Designing a minibinder against RutR

RutR is an archaeal helix-turn-helix transcriptional regulator. The site considered here is mostly helical and mixes hydrophobic patches with charged side chains.

Target sequence: MNETEQRILNAAMKVFSEDGFEGARTRKIAELAGVNEVTLFRKFQSKENILRVVMMKNRDIVLQALDTVFLNENRANFQVNLHSLCENIMKIIEERIDMMIILIAESRKKPEIAGILAPVPEMILMRLTDYFEQQQKQGKMRNVNPRVAALDCISYFFYSNLLRRMLRDNNSSGSKEEFEAFIDVFLNGIESKDKNMNG

The starting binder has 85 residues and meets the site mainly through its second and third helices: MTKEELKEFGLKRFQERLKEEEEEHGPLTPRELRFANTYLDFQKNLYAKEPDGSPEIKELFVESLERYMENFREARRKNREEEKK

Predicted structure:
Amino acid sequence: MNETEQRILNAAMKVFSEDGFEGARTRKIAELAGVNEVTLFRKFQSKENILRVVMMKNRDIVLQALDTVFLNENRANFQVNLHSLCENIMKIIEERIDMMIILIAESRKKPEIAGILAPVPEMILMRLTDYFEQQQKQGKMRNVNPRVAALDCISYFFYSNLLRRMLRDNNSSGSKEEFEAFIDVFLNGIESKDKNMNG
Amino acid sequence: MTKEELKEFGLKRFQERLKEEEEEHGPLTPRELRFANTYLDFQKNLYAKEPDGSPEIKELFVESLERYMENFREARRKNREEEKK
Repeated sequence: MNETEQRILNAAMKVFSEDGFEGARTRKIAELAGVNEVTLFRKFQSKENILRVVMMKNRDIVLQALDTVFLNENRANFQVNLHSLCENIMKIIEERIDMMIILIAESRKKPEIAGILAPVPEMILMRLTDYFEQQQKQGKMRNVNPRVAALDCISYFFYSNLLRRMLRDNNSSGSKEEFEAFIDVFLNGIESKDKNMNG
Repeated sequence: MTKEELKEFGLKRFQERLKEEEEEHGPLTPRELRFANTYLDFQKNLYAKEPDGSPEIKELFVESLERYMENFREARRKNREEEKK
């Protein structure tokens, strides 16, 4: 995209984030981008198309960042590698949570937008499943269903981020402690294997 | 550009970029090649669902593949630096 088009999309993301889709005014987008409304509509045709293109671009940025995390997997043991992988994925999700909130808020009214989010969890599921399959082949992870293991991680990633944001968290340090506890439970399970030596 | 023309353009460009990366910094591993090809297929399928032929969709598709390749090359560069340590 040329420089003018990129300015329009960047301005639109700001306005959508601040005002919501229905409250967003194309005149405000045009002013922020340094263009007139005629230029904006000539390129993008409608406010709805602007939203769609902005969201597709941001989705693609997230997908690309996720692949980079998986390509850079470290060479440490499984626990350290999994911890790093999960932490980096969560950071990528957090950096784009405003986009996700916009899409969730609009998805009920705009079915064509609802599908834009789906590729993100699909990519994570595919890459984590592949990662776990490779760990099983190397003898580092036992023979459990690797897709279900990946779904467990994904469930934590999205629930933790969305719930924390929706509940207006008081910004305690509990999120880091929660993540560490998740990793421990995921790796070790919750059933006691050593019942206090039962005497 | 039609959906088929967009697919052909994007595929050709993406393969050229992979070849350039291999020429500059060595062959891709099977895993790296699988990642790149999976991303290309994923994006082709996503963009096939969009309204046909619009210039902004064509531009976004090409931009997506170029950005992926930039990130892909950067990831390989960082791995080379880690191996030097």

All structures and binding outcomes here are predictions, untested by experiment. Each candidate carries two binder mutations and is compared with the running best, initially the starting design.

The first candidate, S64K with R67D, is by the model's reckoning about as good a binder as the running best. Lys64 forms a salt bridge with target Asp60 but sits near target Arg59. Asp67 removes a repulsion with target Lys57 but gives up packing. Gains and losses may cancel.

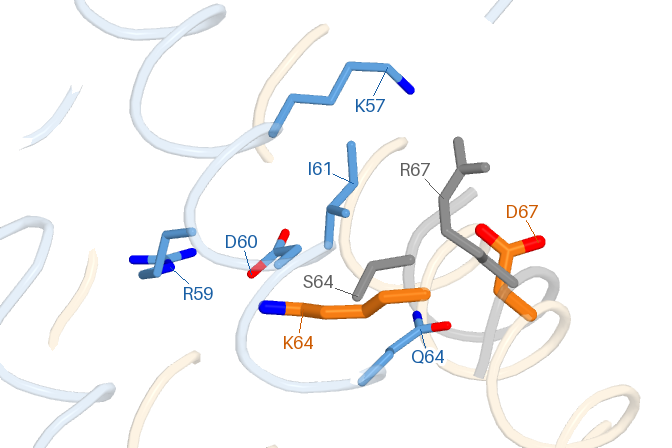
S64K and R67D beside target Lys57, Arg59, Asp60, Ile61 and Gln64, with old side chains gray, new ones orange and target residues blue. In every panel, a dashed line is a polar contact in that particular model; only those that persist from model to model count as bonds in the text.

With F35S and Y68L, the complex is predicted to form far less readily. Binder Phe35 lies against target Asp67, Phe70, Leu71 and Arg127, whereas serine offers only a hydrogen bond to Arg127. Leu68 loses the tyrosine's hydrogen bond to target Asp67. Losing both rings probably leaves this patch poorly covered.

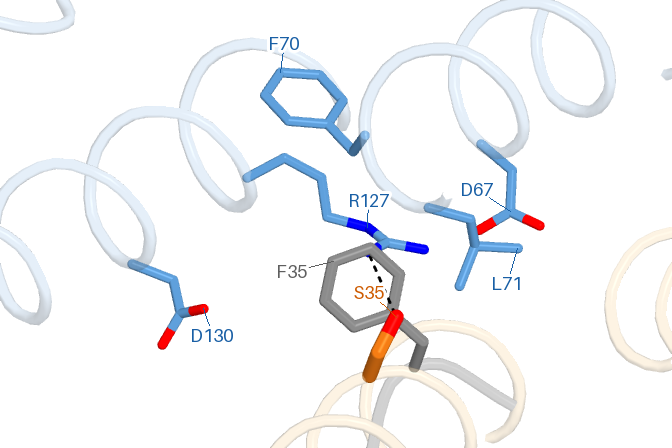
F35S beside target Phe70, Leu71 and Arg127.

Y47I with Y68Q reduces predicted target engagement. Binder Tyr47 rests on target Met56 and hydrogen-bonds to Asp60, and isoleucine does neither. Gln68 still bonds to target Asp67 but leaves Gln64. Either loss could matter.

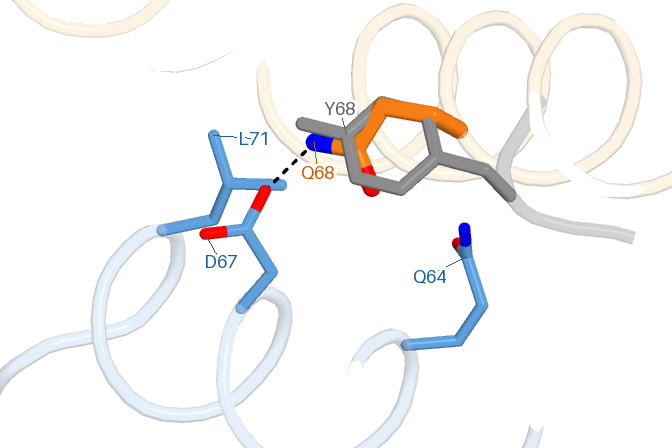
Y68Q beside target Gln64, Asp67 and Leu71.

The model rates the F35R, L60I variant a far weaker binder and cannot place it reliably. Arginine brings positive charge to a largely hydrophobic patch beside target Arg127, a plausible clash. Isoleucine also reshapes the side chain that lay against target Met1, Met56 and Lys57.

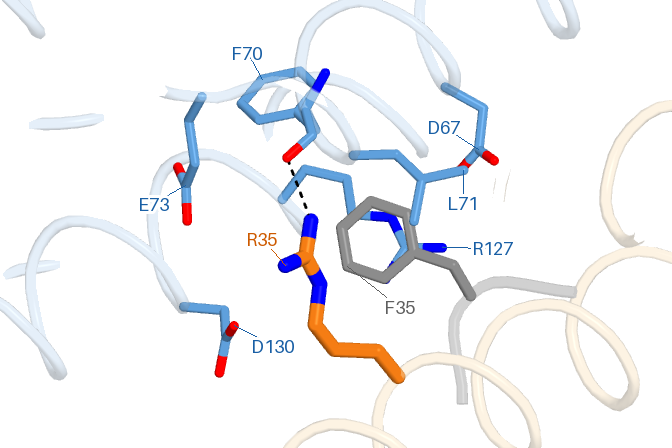
F35R beside target Phe70, Leu71 and Arg127.

After R34K and Y68K, the complex is expected to form about as readily. Lys34 loses the arginine's salt bridge to target Asp130, while Lys68 gains one with target Asp67 and still lies against Gln64. One charge pair may offset the other.

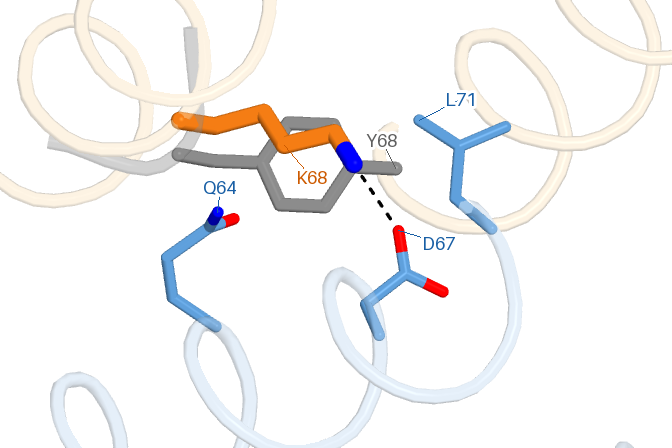
Y68K beside target Gln64 and Asp67.

R34L with R67Y leaves predicted engagement comparable, but the binder docks differently. Leu34 trades the salt bridge with target Asp130 for packing on Ile101, and Tyr67 stacks against and hydrogen-bonds to target Tyr159. This says little about the original site.

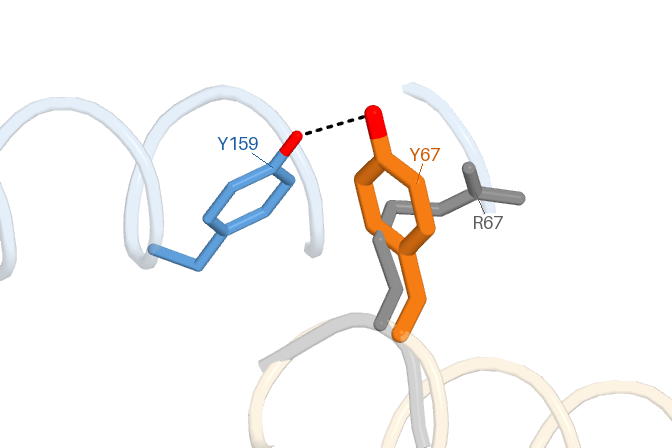
R67Y beside target Tyr159, with the old binder laid onto the new pose.

The R31N, T38L variant is computed to bind far more weakly, with no dependable pose. Asparagine lacks the charge and reach with which binder Arg31 engages target Glu73 and the Phe70 backbone. Leucine may crowd target Met126 and Arg127, where the smaller threonine fits.

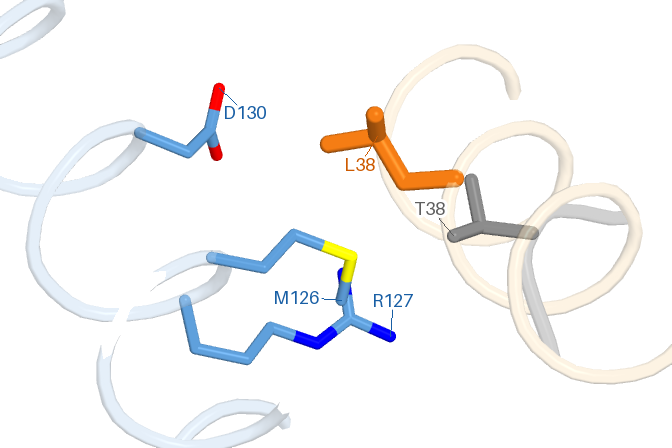
T38L beside target Met126 and Arg127.

Upon R67D and Y68R, the modelled complex forms far less readily. Arg68 makes a salt bridge with target Asp67, but both mutated positions lose their packing on target Gln64, as does binder Tyr39 its hydrogen bond to that residue. R67D and Y68K each appeared in tolerated pairs, so a charge pair alone seems insufficient here.

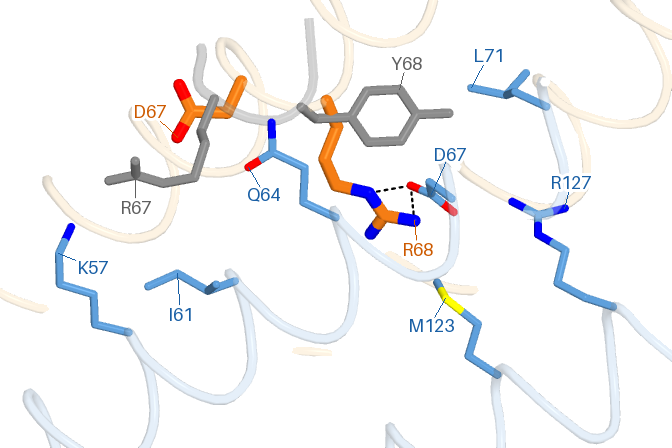
R67D and Y68R beside target Lys57, Ile61, Gln64 and Asp67.

Y39L with E63D sharply reduces predicted engagement and leaves the pose uncertain. Leucine cannot reproduce the hydrogen bond from binder Tyr39 to target Gln64, and the shorter aspartate may not reach target Lys57 as glutamate does.

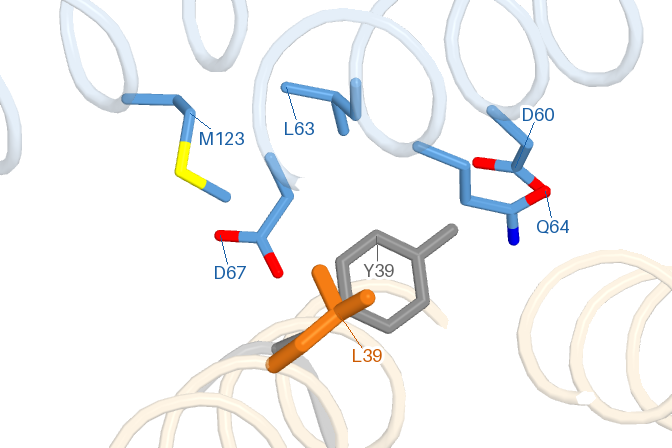
Y39L beside target Leu63 and Gln64.

By the model's reckoning, Q43S with R67Y gives a weaker binder. Ser43 loses the glutamine's hydrogen bond to target Asp60, presumably because it is too short. Tyr67 keeps the arginine's packing on target Gln64 but not on Ile61.

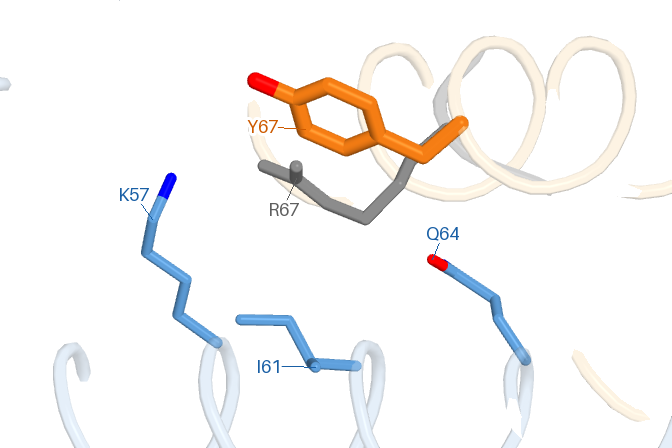
R67Y beside target Lys57, Ile61 and Gln64.

With R31L and Q43E, the complex is predicted to form far less readily. Leu31 abandons the salt bridge to target Glu73 and the bond to the Phe70 backbone. Glu43 pairs with target Arg59 but places an acid beside Asp60, where glutamine offered a hydrogen bond. Both changes plausibly cost something.

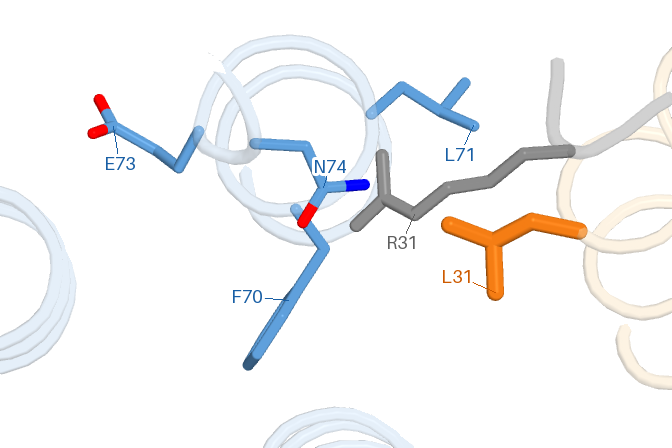
R31L beside target Phe70 and Glu73.

For L46P with R67F, computed engagement falls steeply and no reliable pose emerges. Binder Leu46 sits against target Arg59 and Pro119, and proline there probably distorts the second helix. The effect of exchanging arginine for phenylalanine near target Gln64 cannot be separated from this.

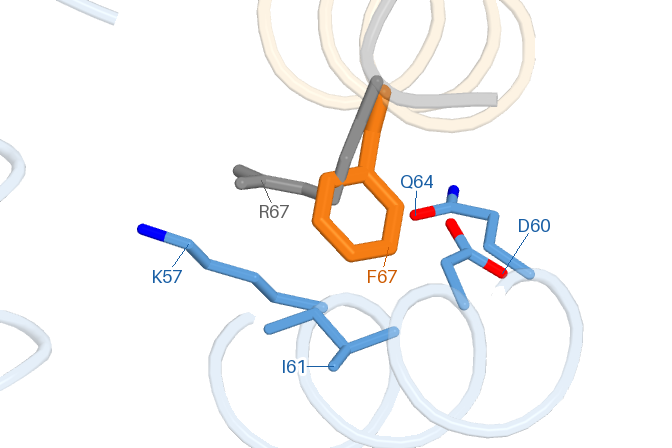
R67F beside target Lys57, Ile61 and Gln64, with the variant laid onto the earlier design's pose.

The model judges the F35Y, R67E variant a stronger binder. Tyr35 keeps the ring against target Phe70, Leu71 and Arg127, and adds a hydrogen bond to Asp130. Glu67 makes little contact but removes the positive charge near target Lys57. Either may help, and both are carried into the new running best.

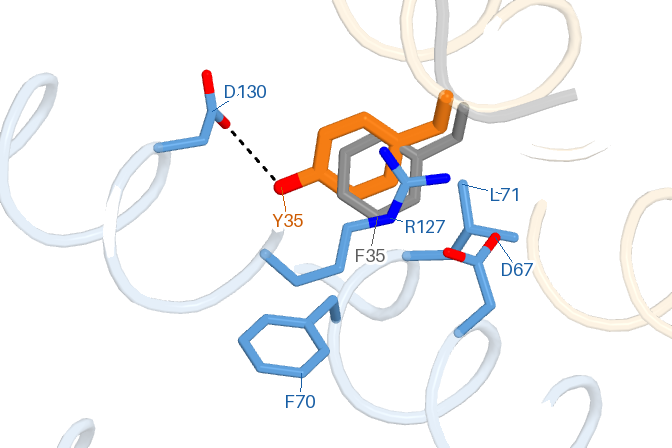
F35Y beside target Phe70, Leu71, Arg127 and Asp130.

Upon E56I and N71I, the modelled complex forms more readily. Ile56 gives up a hydrogen bond to target Asn49 and extends its packing from Val53 to Met1 and Phe44. Ile71 settles against target Gln64 and Thr68, which asparagine only grazed. Added nonpolar contact is the likely benefit, and both mutations join the running best.

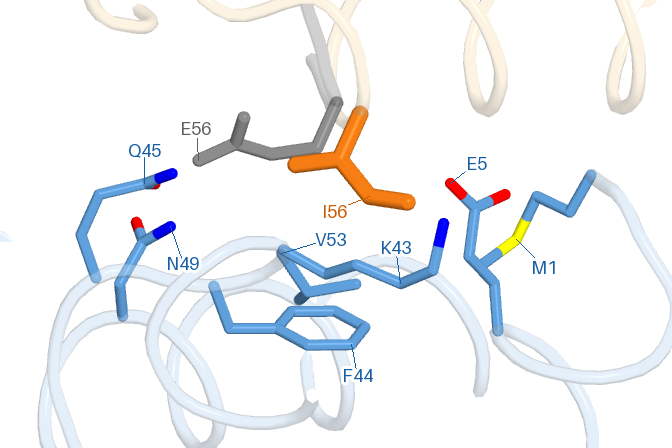
E56I beside target Met1, Phe44, Asn49 and Val53.

Y35I with E83A gives predicted engagement comparable to the running best, which stays unchanged. Ile35 loses the hydrogen bond to target Asp130 but covers the same patch and also touches Asp67. Binder position 83 hardly meets target Arg75 before or after. Hydrophobic bulk at position 35 seems to matter more than a ring.

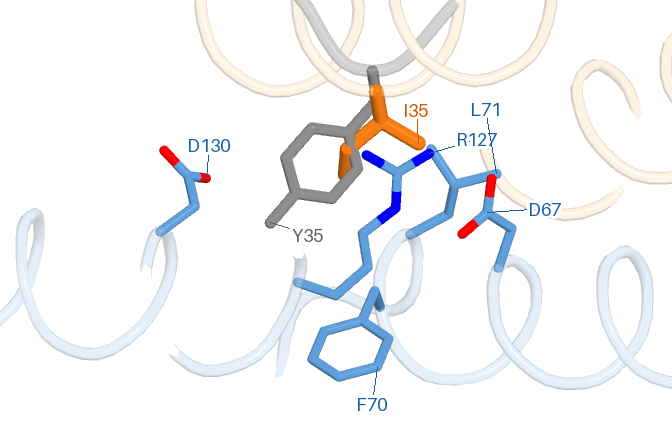
Y35I beside target Asp67, Phe70, Leu71, Arg127 and Asp130.

The E59V, S64A variant is expected to be a far weaker binder. Val59 removes a repulsion with target Glu5, and Ala64 preserves the serine's contacts with target Asp60 and Gln64. The contacts do not explain this result.

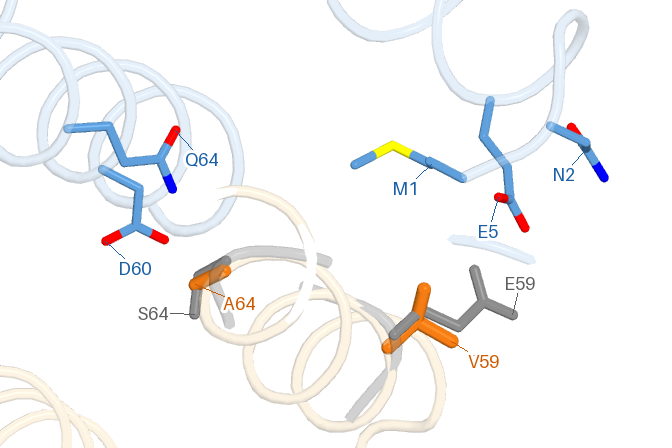
E59V and S64A beside target Met1, Glu5, Asp60 and Gln64.

With Y35I and E63D, the complex is predicted to form about as readily, so the running best stands. Ile35 again covers the patch. Asp63 exchanges a salt bridge with target Lys57 for a hydrogen bond to the Met1 backbone. This tolerance hints that Y39L drove the earlier loss with E63D, although the background differs.

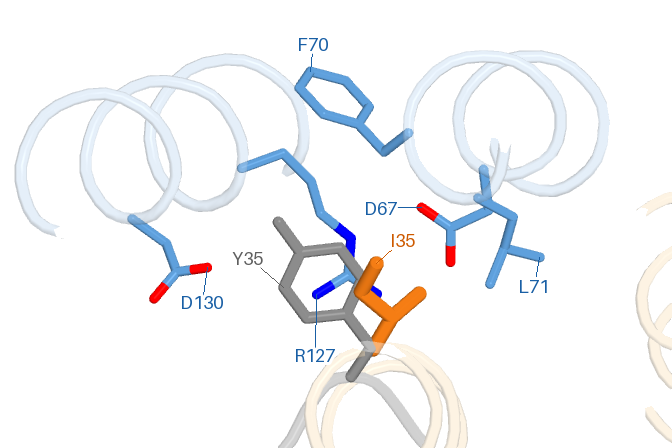
Y35I beside target Phe70, Leu71, Arg127 and Asp130.

The best design overall carries F35Y, E56I, R67E and N71I, and is predicted to bind far better than the start, with a confidently modelled interface.

Final sequence: MTKEELKEFGLKRFQERLKEEEEEHGPLTPRELRYANTYLDFQKNLYAKEPDGSPIIKELFVESLEEYMEIFREARRKNREEEKK

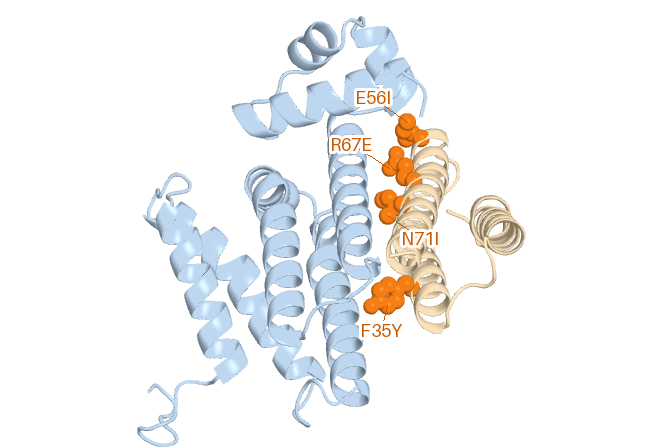
The final complex, with the target pale blue, the binder pale orange and side chains that differ from the start as orange spheres.

Since the mutations come in pairs, preferences at single positions remain inferences. The predictions favor a bulky, uncharged residue at binder position 35, either aromatic or isoleucine, against target Phe70, Leu71 and Arg127. They favor isoleucine at binder position 56, facing target Met1, Phe44 and Val53, and at 71, facing Gln64 and Thr68. Binder Phe42 and Leu60, never changed on their own, supply further hydrophobic packing.

Around this packing, the predictions favor keeping binder Arg31 for the target backbone near Phe70, Tyr39 for target Gln64, and Gln43 and Tyr47 for target Asp60. Binder position 68 does best when it reaches both Gln64 and Asp67 of the target, as tyrosine and lysine do, and glutamate suits position 67 near target Lys57. They argue against serine or arginine at binder position 35, an acid at 43, proline at 46, and the pairing of Val59 with Ala64.